Side-chain replacements in an antibody Fv designed against a DUF1508 protein

The target is a DUF1508 domain-containing protein from Micromonosporaceae.

Target sequence: MRYQFHRTRGGQVIWRLVGLNNRILGVSPGSFAGVQAAAEAVQNVRDRASAGSVAVARDATRRWRWSIVDAEFGVLAVASHGYELRITCEAAVQRFMESATSAVIDETLGRRGRFWRPTAE

Starting Fv, numbered sequentially along each chain: VH: EVQLVESGGGLVQPGGSLRLSCAASGFTIKNDFMNWVRQAPGKGLEWVGQIETEIYDYTTHYAESVKGRFTISRDDSKNSLYLQMNSLKTEDTAVYYCARYPIFTPVQELYWGQGTTVTVSS VL: DIVMTQTPLSLSVTPGQPASISCKSSQSLLDYFGDNWLNWVLQKPGQSPQRLIYEASKRDSGVPDRFSGSGSGTDFTLKISRVEAEDVGVYYCMQNSGLFTFGQGTKLEIK

The predicted pose of the binder on its target:
């Protein structure tokens, strides 16, 4: 399990938690101005997500999405996509919470705490 | 105070086009799913479509009745939502509301403004 | 699409008296986990709409306890135990079990 940083089409940064089979387990609730802000958010996720409040919601297109909310820091993490079934969505957030604390930052962030290199230019 | 203010409504002939705007104040729409909802005279509220957040690539969804004719967009830097309506039909006559859906809260509230009136008539 | 039918469409109530609004859905709003995806929304004159009740029976923060929601599956009711002048407006039921759909609205007025 590893946290990866990716550039959005708008040039901002998001993080993703990626499983050993390259499945995306969860994503940042929004984008960040740079990799350093995203990495700080990942540290809060590692520290707090396993004890966060889980919410599930269905949008107008009948897709389920989970979120994890911390009383101090707000929304920590969200579903990577909309799920057809609530039971699948509930299982997905459980898998995220089980991995969030132990997951490592991807080595492509560079050496000795350097910021993660953008994946596209 | 939280406000959503729609504008751009008016009278248009069938087959015509119109662009609606929605300006948000008192909050930022950046992390919210945004919706268009309409109400034809004497009818109930009808969901028109939804646009997702940046994290989901601004993906859009539409009611079948408007798919292919309407396009939702947003400009988070202007705190604004838009509805481009093409190939308008008389059944598109309604009051149009923009609506906030904060998908990432434990309780998802739907907030909307006062509406703007679109009349499609010969 | 899930059709939402409200009755009555208009309601005139003496202050202090109870009011009741019915909402029926064309499909069950009850999910596998036992939650009913039904909301009650009020638009007061000159104000933005606001939700009163979510999940059929849960009051939103700041909503007075004279408002109560009940029902399950396809039949839902909003009750106001004692109508006050500030309760005037249009009440909508709305489902979020599928593509969002709304009832026609019920206009509440004071006699």
């Amino acid at each position: 399990m590893r946290y990866q940083f990716h550039r959005t089409r708008g040039g901002q940064v998001i993080w993703r938690l990626v499983g050993l089979n390259n499945r995306i387990l969860g994503v940042s609730p929004g984008s960040f101005a740079g990799v350093q802000a995203a990495a700080e958010a990942v540290q809060n996720v590692r520290d707090r997500a396993s004890a966060g409040s889980v919410a599930v919601a269905r949008d107008a297109t009948r897709r389920w999405r989970w979120s994890i909310v911390d009383a101090e820091f707000g929304v920590l993490a969200v579903a990577s996509h909309g799920y057809e079934l609530r039971i699948t969505c509930e299982a997905a957030v459980q898998r995220f919470m089980e991995s969030a604390t132990s997951a490592v930052i991807d080595e492509t962030l560079g050496r000795r705490g350097r910021f993660w290199r953008p994946t596209a230019e | 105070e939280v406000q959503l203010v729609e504008s751009g409504g008016g009278l248009v002939q069938p087959g015509g086009s119109l662009r609606l705007s929605c300006a948000a104040s008192g909050f930022t729409i950046k992390n919210d799913f945004m919706n268009w909802v309409r109400q034809a005279p004497g009818k109930g509220l009808e969901w028109v479509g939804q646009i997702e957040t940046e994290i989901y690539d601004y993906t859009t969804h539409y009611a079948e009745s408007v798919k292919g004719r309407f396009t939702i967009s947003r400009d988070d830097s202007k705190n604004s939502l838009y509805l481009q309506m093409n190939s308008l039909k008389t059944e598109d006559t309604a009051v149009y509301y923009c609506a906030r859906y904060p998908i990432f809260t434990p309780v998802q509230e739907l907030y909307w403004g006062q509406g703007t009136t679109v009349t499609v008539s010969s | 699409d899930i059709v939402m039918t409200q009755t009555p469409l208009s309601l005139s109530v003496t202050p202090g008296q109870p009011a009741s609004i019915s909402c029926k859905s064309s499909q069950s709003l009850l999910d596998y986990f036992g939650d009913n995806w039904l909301n009650w929304v009020l638009q007061k004159p000159g104000q933005s709409p606001q939700r009163l009740i979510y999940e059929a029976s849960k009051r939103d923060s700041g909503v007075p306890d004279r408002f109560s929601g009940s029902g399950s599956g396809t039949d839902f009711t909003l009750k106001i135990s004692r109508v006050e002048a500030e309760d005037v407006g249009v009440y909508y039921c709305m489902q979020n079990s599928g593509l969002f759909t709304f009832g026609q609205g019920t206009k509440l007025e004071i006699k």

All structures and binding outcomes here are computed predictions, not measurements.

The first variant changes light-chain phenylalanine 33 to valine and is a better predicted binder than the start. Phe33 lies against target Arg86, Ile87 and Glu90, whereas valine reaches only Arg86. Neighbouring light-chain Tyr32 now meets target Arg86 and hydrogen-bonds to Glu90, so the smaller side chain may give it room. This variant becomes the template, the design on which further replacements are made and judged.

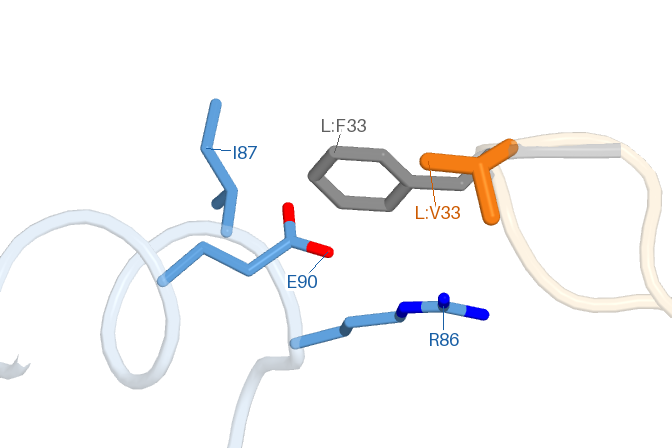
Light-chain phenylalanine 33 (gray) to valine (orange), with target Arg86, Ile87 and Glu90 in blue. The close-ups each come from a single predicted structure, whose polar contacts are dashed; only those that persist from model to model count as bonds in the text.

Changing heavy-chain isoleucine 103 to valine brings a large predicted loss. The CDR-H3 isoleucine rests on target strand residues Ala57 and Asp59, while valine only grazes Ala57. Both are branched and hydrophobic, which suggests that the extra reach of isoleucine matters.

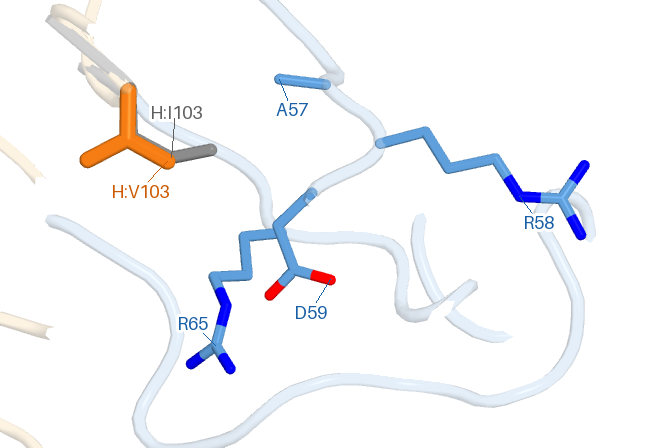
Heavy-chain isoleucine 103 to valine, beside target Ala57, Asp59 and Arg65.

Heavy-chain asparagine 31 to proline is predicted to be deleterious. This CDR-H1 position loses its faint contact with target loop residues Pro29 and Gly30. New hydrogen bonds from heavy-chain Lys30 to target Gln12 and Ser31 do not compensate, perhaps because proline constrains the loop unfavorably.

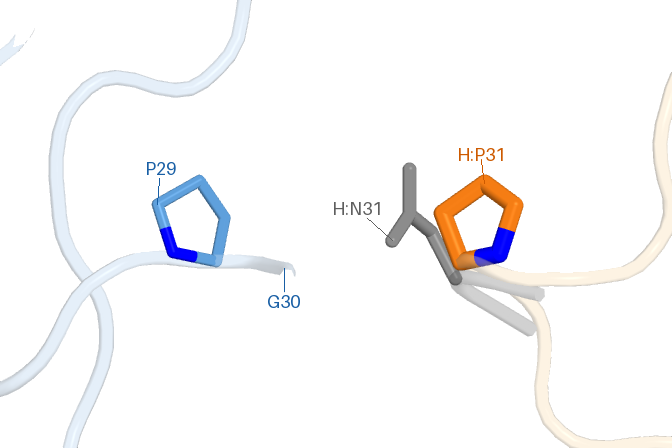
Heavy-chain asparagine 31 to proline, beside target Pro29 and Gly30.

Three light-chain replacements, aspartate 35 to glutamate, serine 97 to aspartate and glycine 98 to tyrosine, together give a predicted gain. In CDR-L3, Asp97 keeps serine's backbone hydrogen bond to target Arg58 and adds salt bridges to Arg58 and Arg62. Tyr98 covers target Thr61 and Arg62, where glycine offers little. These additions plausibly outweigh the losses, which include the salt bridges from light-chain positions 31 and 35 to target Arg86, although no single replacement can be credited. All three enter the template.

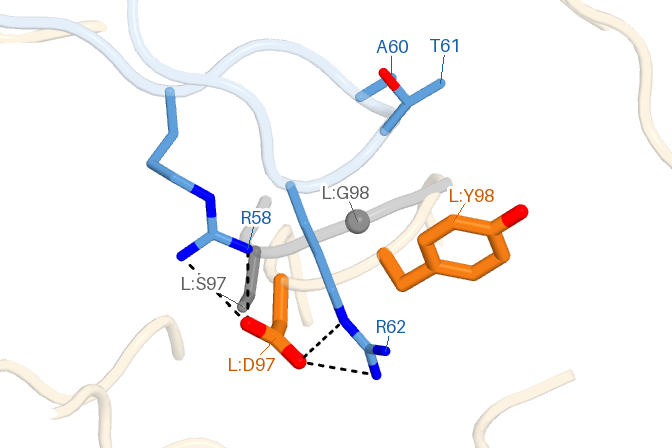
Light-chain serine 97 to aspartate and glycine 98 to tyrosine, with target Arg58, Thr61 and Arg62.

A variant combining heavy-chain tyrosine 56 to phenylalanine with light-chain tryptophan 37 to aspartate and asparagine 96 to valine is much less likely to bind, by the model. It has no reliable placement on the target. In the template, Tyr56 contacts target Arg65 and Ser80 and hydrogen-bonds to the Ala79 backbone, Trp37 lies against target Arg58 and Trp64, and Asn96 is peripheral. Losing the hydroxyl or the indole ring could be responsible.

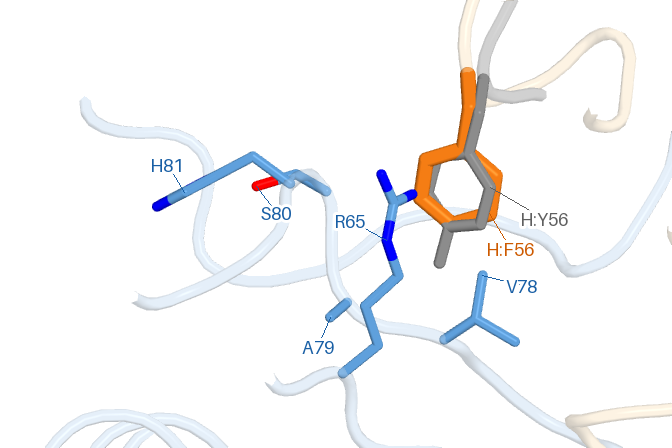
Heavy-chain tyrosine 56 to phenylalanine, near target Arg65, Ala79 and Ser80.

Heavy-chain phenylalanine 104 to methionine, with light-chain aspartate 31 to tyrosine and tyrosine 32 to methionine, makes a far poorer predicted binder. Met104 keeps the backbone hydrogen bond to target Ser67 but gives up the ring's contacts with Val75 and Val78. Light-chain Tyr31 engages target Trp64 and Arg86, while Met32 lets go of the Arg86 and Ile87 helix. Uncovering the hydrophobic valines is one plausible cost.

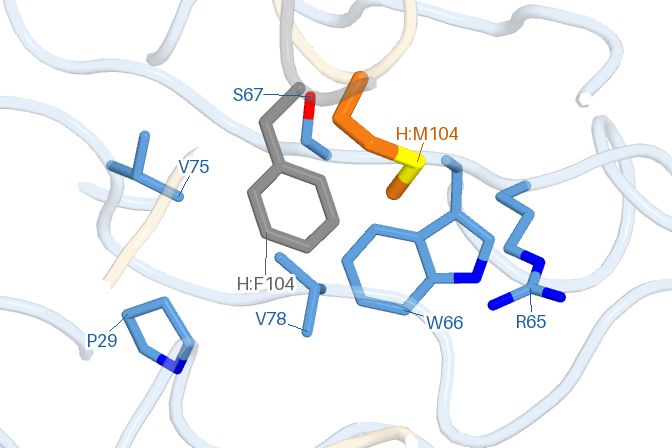
Heavy-chain phenylalanine 104 to methionine, near target Ser67, Val75 and Val78.

The light-chain combination of tryptophan 37 to glutamate, aspartate 97 to tyrosine and tyrosine 98 to aspartate is predicted to be strongly deleterious. Position 37 loses target Trp64, position 97 loses its salt bridges, and position 98 loses target Thr61. Neither new carboxylate forms a salt bridge, suggesting that negative charge must be precisely placed near the target's arginines.

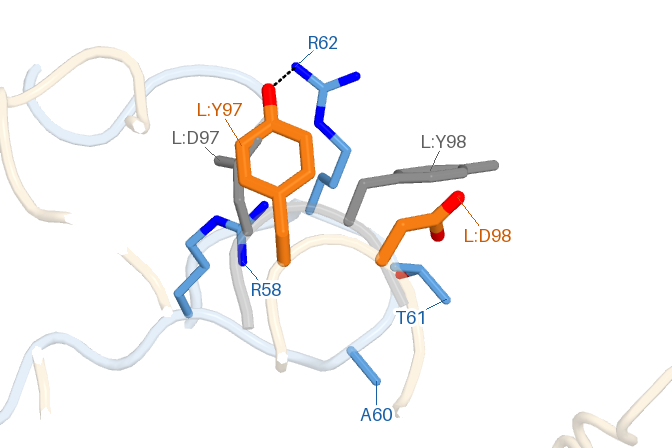
Light-chain aspartate 97 to tyrosine and tyrosine 98 to aspartate, with target Arg58, Thr61 and Arg62.

Light-chain tryptophan 37 to tyrosine, aspartate 97 to serine and leucine 99 to glycine yield a poorer predicted binder. Tyr37 preserves the contacts with target Arg58 and Trp64, but Ser97 merely brushes the arginines that aspartate pairs with. Gly99 retains the backbone hydrogen bond to target Ala60 without leucine's packing. Heavy-chain Ile55 also slips off target Ile14 and Val27, so the cost may be spread across the interface.

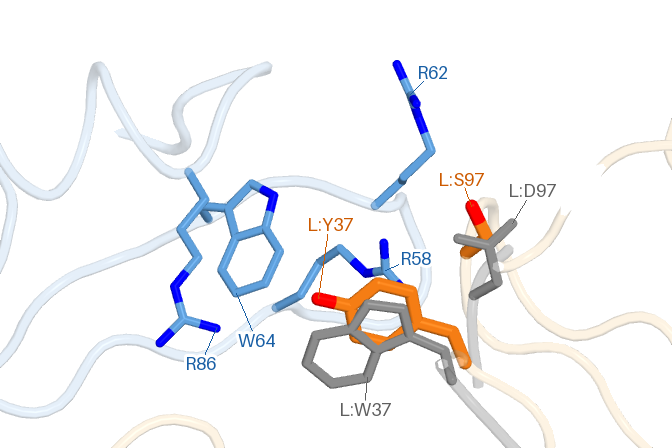
Light-chain aspartate 97 to serine and tryptophan 37 to tyrosine, with target Arg58, Arg62 and Trp64.

Combining heavy-chain threonine 105 to serine and glutamine 108 to methionine with light-chain aspartate 97 to alanine causes a large predicted loss. The modelled complex is too uncertain to interpret. In the template, Thr105 skims the target and Gln108 rests on target Ala57. Alanine cannot supply the salt bridges of Asp97, which may contribute.

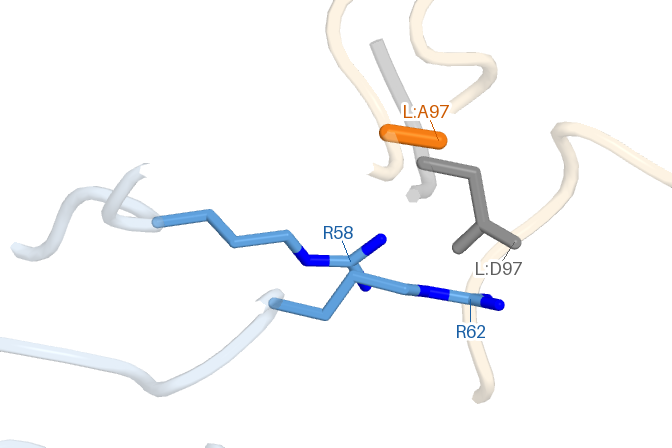
Light-chain aspartate 97 to alanine, beside target Arg58 and Arg62.

With heavy-chain tyrosine 56 to phenylalanine, plus light-chain tyrosine 98 to aspartate and leucine 99 to phenylalanine, the Fv is far less likely to bind, by the model. No dependable pose emerges. Possible causes are the missing hydroxyl near target Ala79, the missing ring over Thr61 and Arg62, and added bulk beside Ala60.

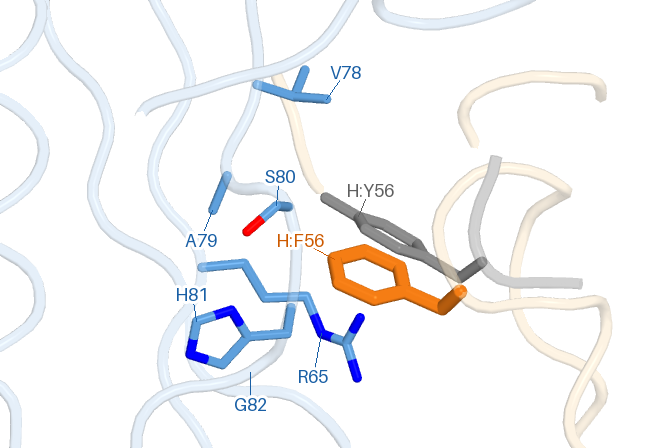
Heavy-chain tyrosine 56 to phenylalanine, laid onto the template's pose near target Arg65, Ala79 and Ser80.

On its own, heavy-chain tyrosine 101 to proline is predicted to be highly deleterious and leaves the binding mode undefined. Tyr101 hydrogen-bonds to the backbone of target Arg58. Proline cannot reproduce that bond and, next to heavy-chain Pro102, may also reshape CDR-H3.

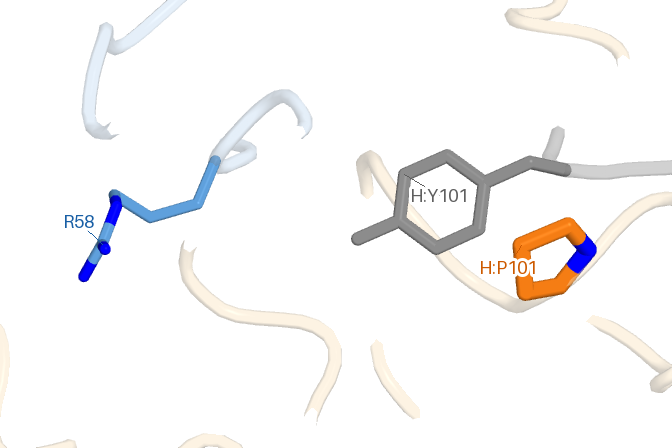
Heavy-chain tyrosine 101 to proline, laid onto the template's pose beside target Arg58.

Heavy-chain phenylalanine 33 to asparagine, isoleucine 55 to proline and phenylalanine 104 to threonine produce a much poorer predicted binder, which the model cannot place reliably. In the template, Phe33 meets target Arg65, Ile55 covers target Ile14, Val27 and Pro29, and Phe104 covers target Val75 and Val78. The variant probably strips nonpolar packing from all three heavy-chain loops.

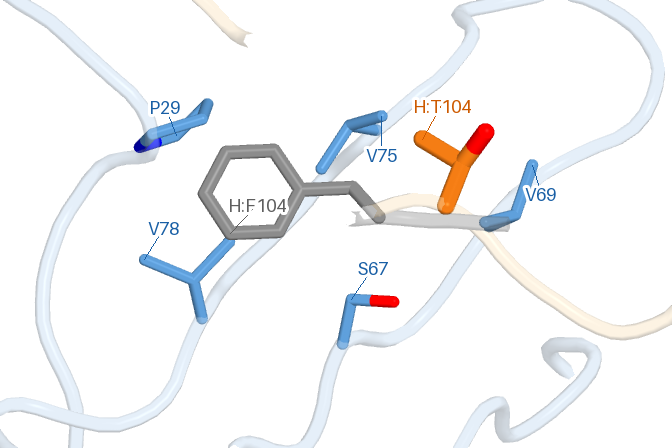
Heavy-chain phenylalanine 104 to threonine, laid onto the template's pose near target Ser67, Val75 and Val78.

Heavy-chain glutamine 50 to arginine and tyrosine 56 to methionine, joined by light-chain leucine 99 to asparagine, give a large predicted loss with no settled pose. Methionine lacks the hydroxyl to bond with target Ala79, and asparagine makes the contact at target Ala60 polar. Gln50 only grazes that alanine, and arginine there may crowd an already arginine-rich surface.

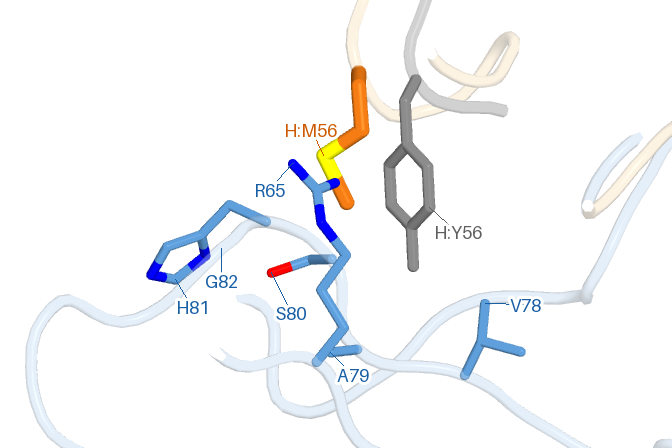
Heavy-chain tyrosine 56 to methionine, laid onto the template's pose near target Arg65, Ala79 and Ser80.

Light-chain tyrosine 32 to aspartate is predicted to be beneficial. Aspartate keeps the hydrogen bonds to the backbone of target Arg86 and Ile87, while its packing shifts from those residues to Leu85 and Arg86. Light-chain Asp31 regains its salt bridge to target Arg86 and settles against Trp64. A compact carboxylate plausibly suits the exposed backbone amides at the start of this helix. The variant becomes the template.

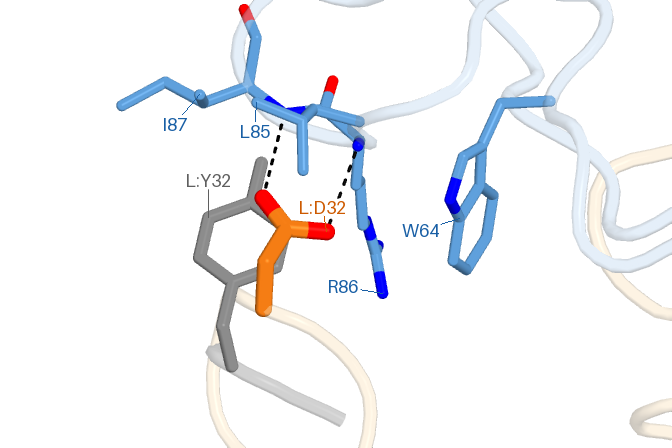
Light-chain tyrosine 32 to aspartate, with target Trp64, Leu85, Arg86 and Ile87.

Heavy-chain isoleucine 55 to leucine, with light-chain tryptophan 37 to phenylalanine and aspartate 97 to alanine, makes a far poorer predicted binder of uncertain orientation. Alanine forfeits the salt bridges to target Arg58 and Arg62. The other replacements are conservative but could disturb the fit against target Ile14, Val27 and Trp64, and the effects cannot be separated.

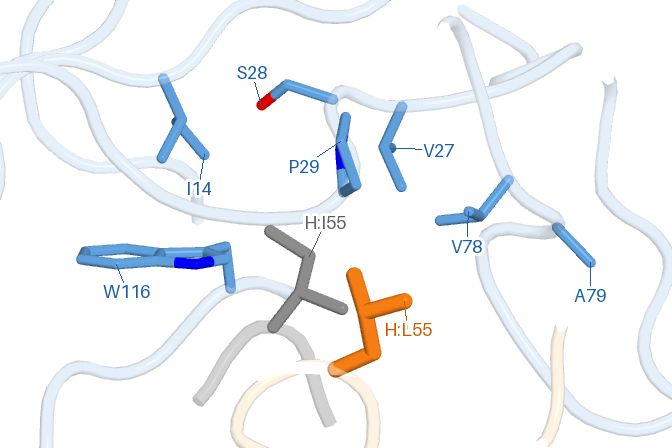
Heavy-chain isoleucine 55 to leucine, laid onto the template's pose near target Ile14, Val27 and Pro29.

The best design overall is a far better predicted binder than the start. It carries light-chain Asp32, Val33, Glu35, Asp97 and Tyr98, with the heavy chain unchanged.

Final sequence: VH: EVQLVESGGGLVQPGGSLRLSCAASGFTIKNDFMNWVRQAPGKGLEWVGQIETEIYDYTTHYAESVKGRFTISRDDSKNSLYLQMNSLKTEDTAVYYCARYPIFTPVQELYWGQGTTVTVSS VL: DIVMTQTPLSLSVTPGQPASISCKSSQSLLDDVGENWLNWVLQKPGQSPQRLIYEASKRDSGVPDRFSGSGSGTDFTLKISRVEAEDVGVYYCMQNDYLFTFGQGTKLEIK

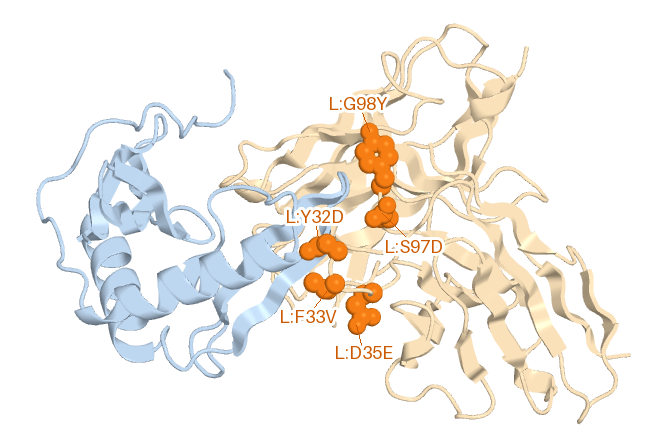
The final complex, with the target pale blue, the Fv pale orange and side chains that differ from the start as orange spheres.

The predictions favor acidic light-chain residues placed to meet the target's arginines: Asp97 at Arg58 and Arg62, and Asp31 and Asp32 at Arg86, with valine preferred to phenylalanine at light-chain position 33. They also favor light-chain aromatics, with Trp37 against target Arg58 and Trp64 and Tyr98 against target Thr61 and Arg62. Of these positions, only 32 and 33 are tested singly.

In the heavy chain, single replacements support Tyr101 for its hydrogen bond to target Arg58 and Ile103 for its reach across Ala57 and Asp59. Combined replacements suggest keeping hydrophobic Ile55 on target Ile14 and Val27, aromatic Phe104 on target Val75 and Val78, and the Tyr56 hydroxyl at target Ala79. The predictions disfavor proline at the heavy-chain loop positions tried, smaller side chains at the CDR-H3 packing sites, and combinations that remove the charge from light-chain position 97.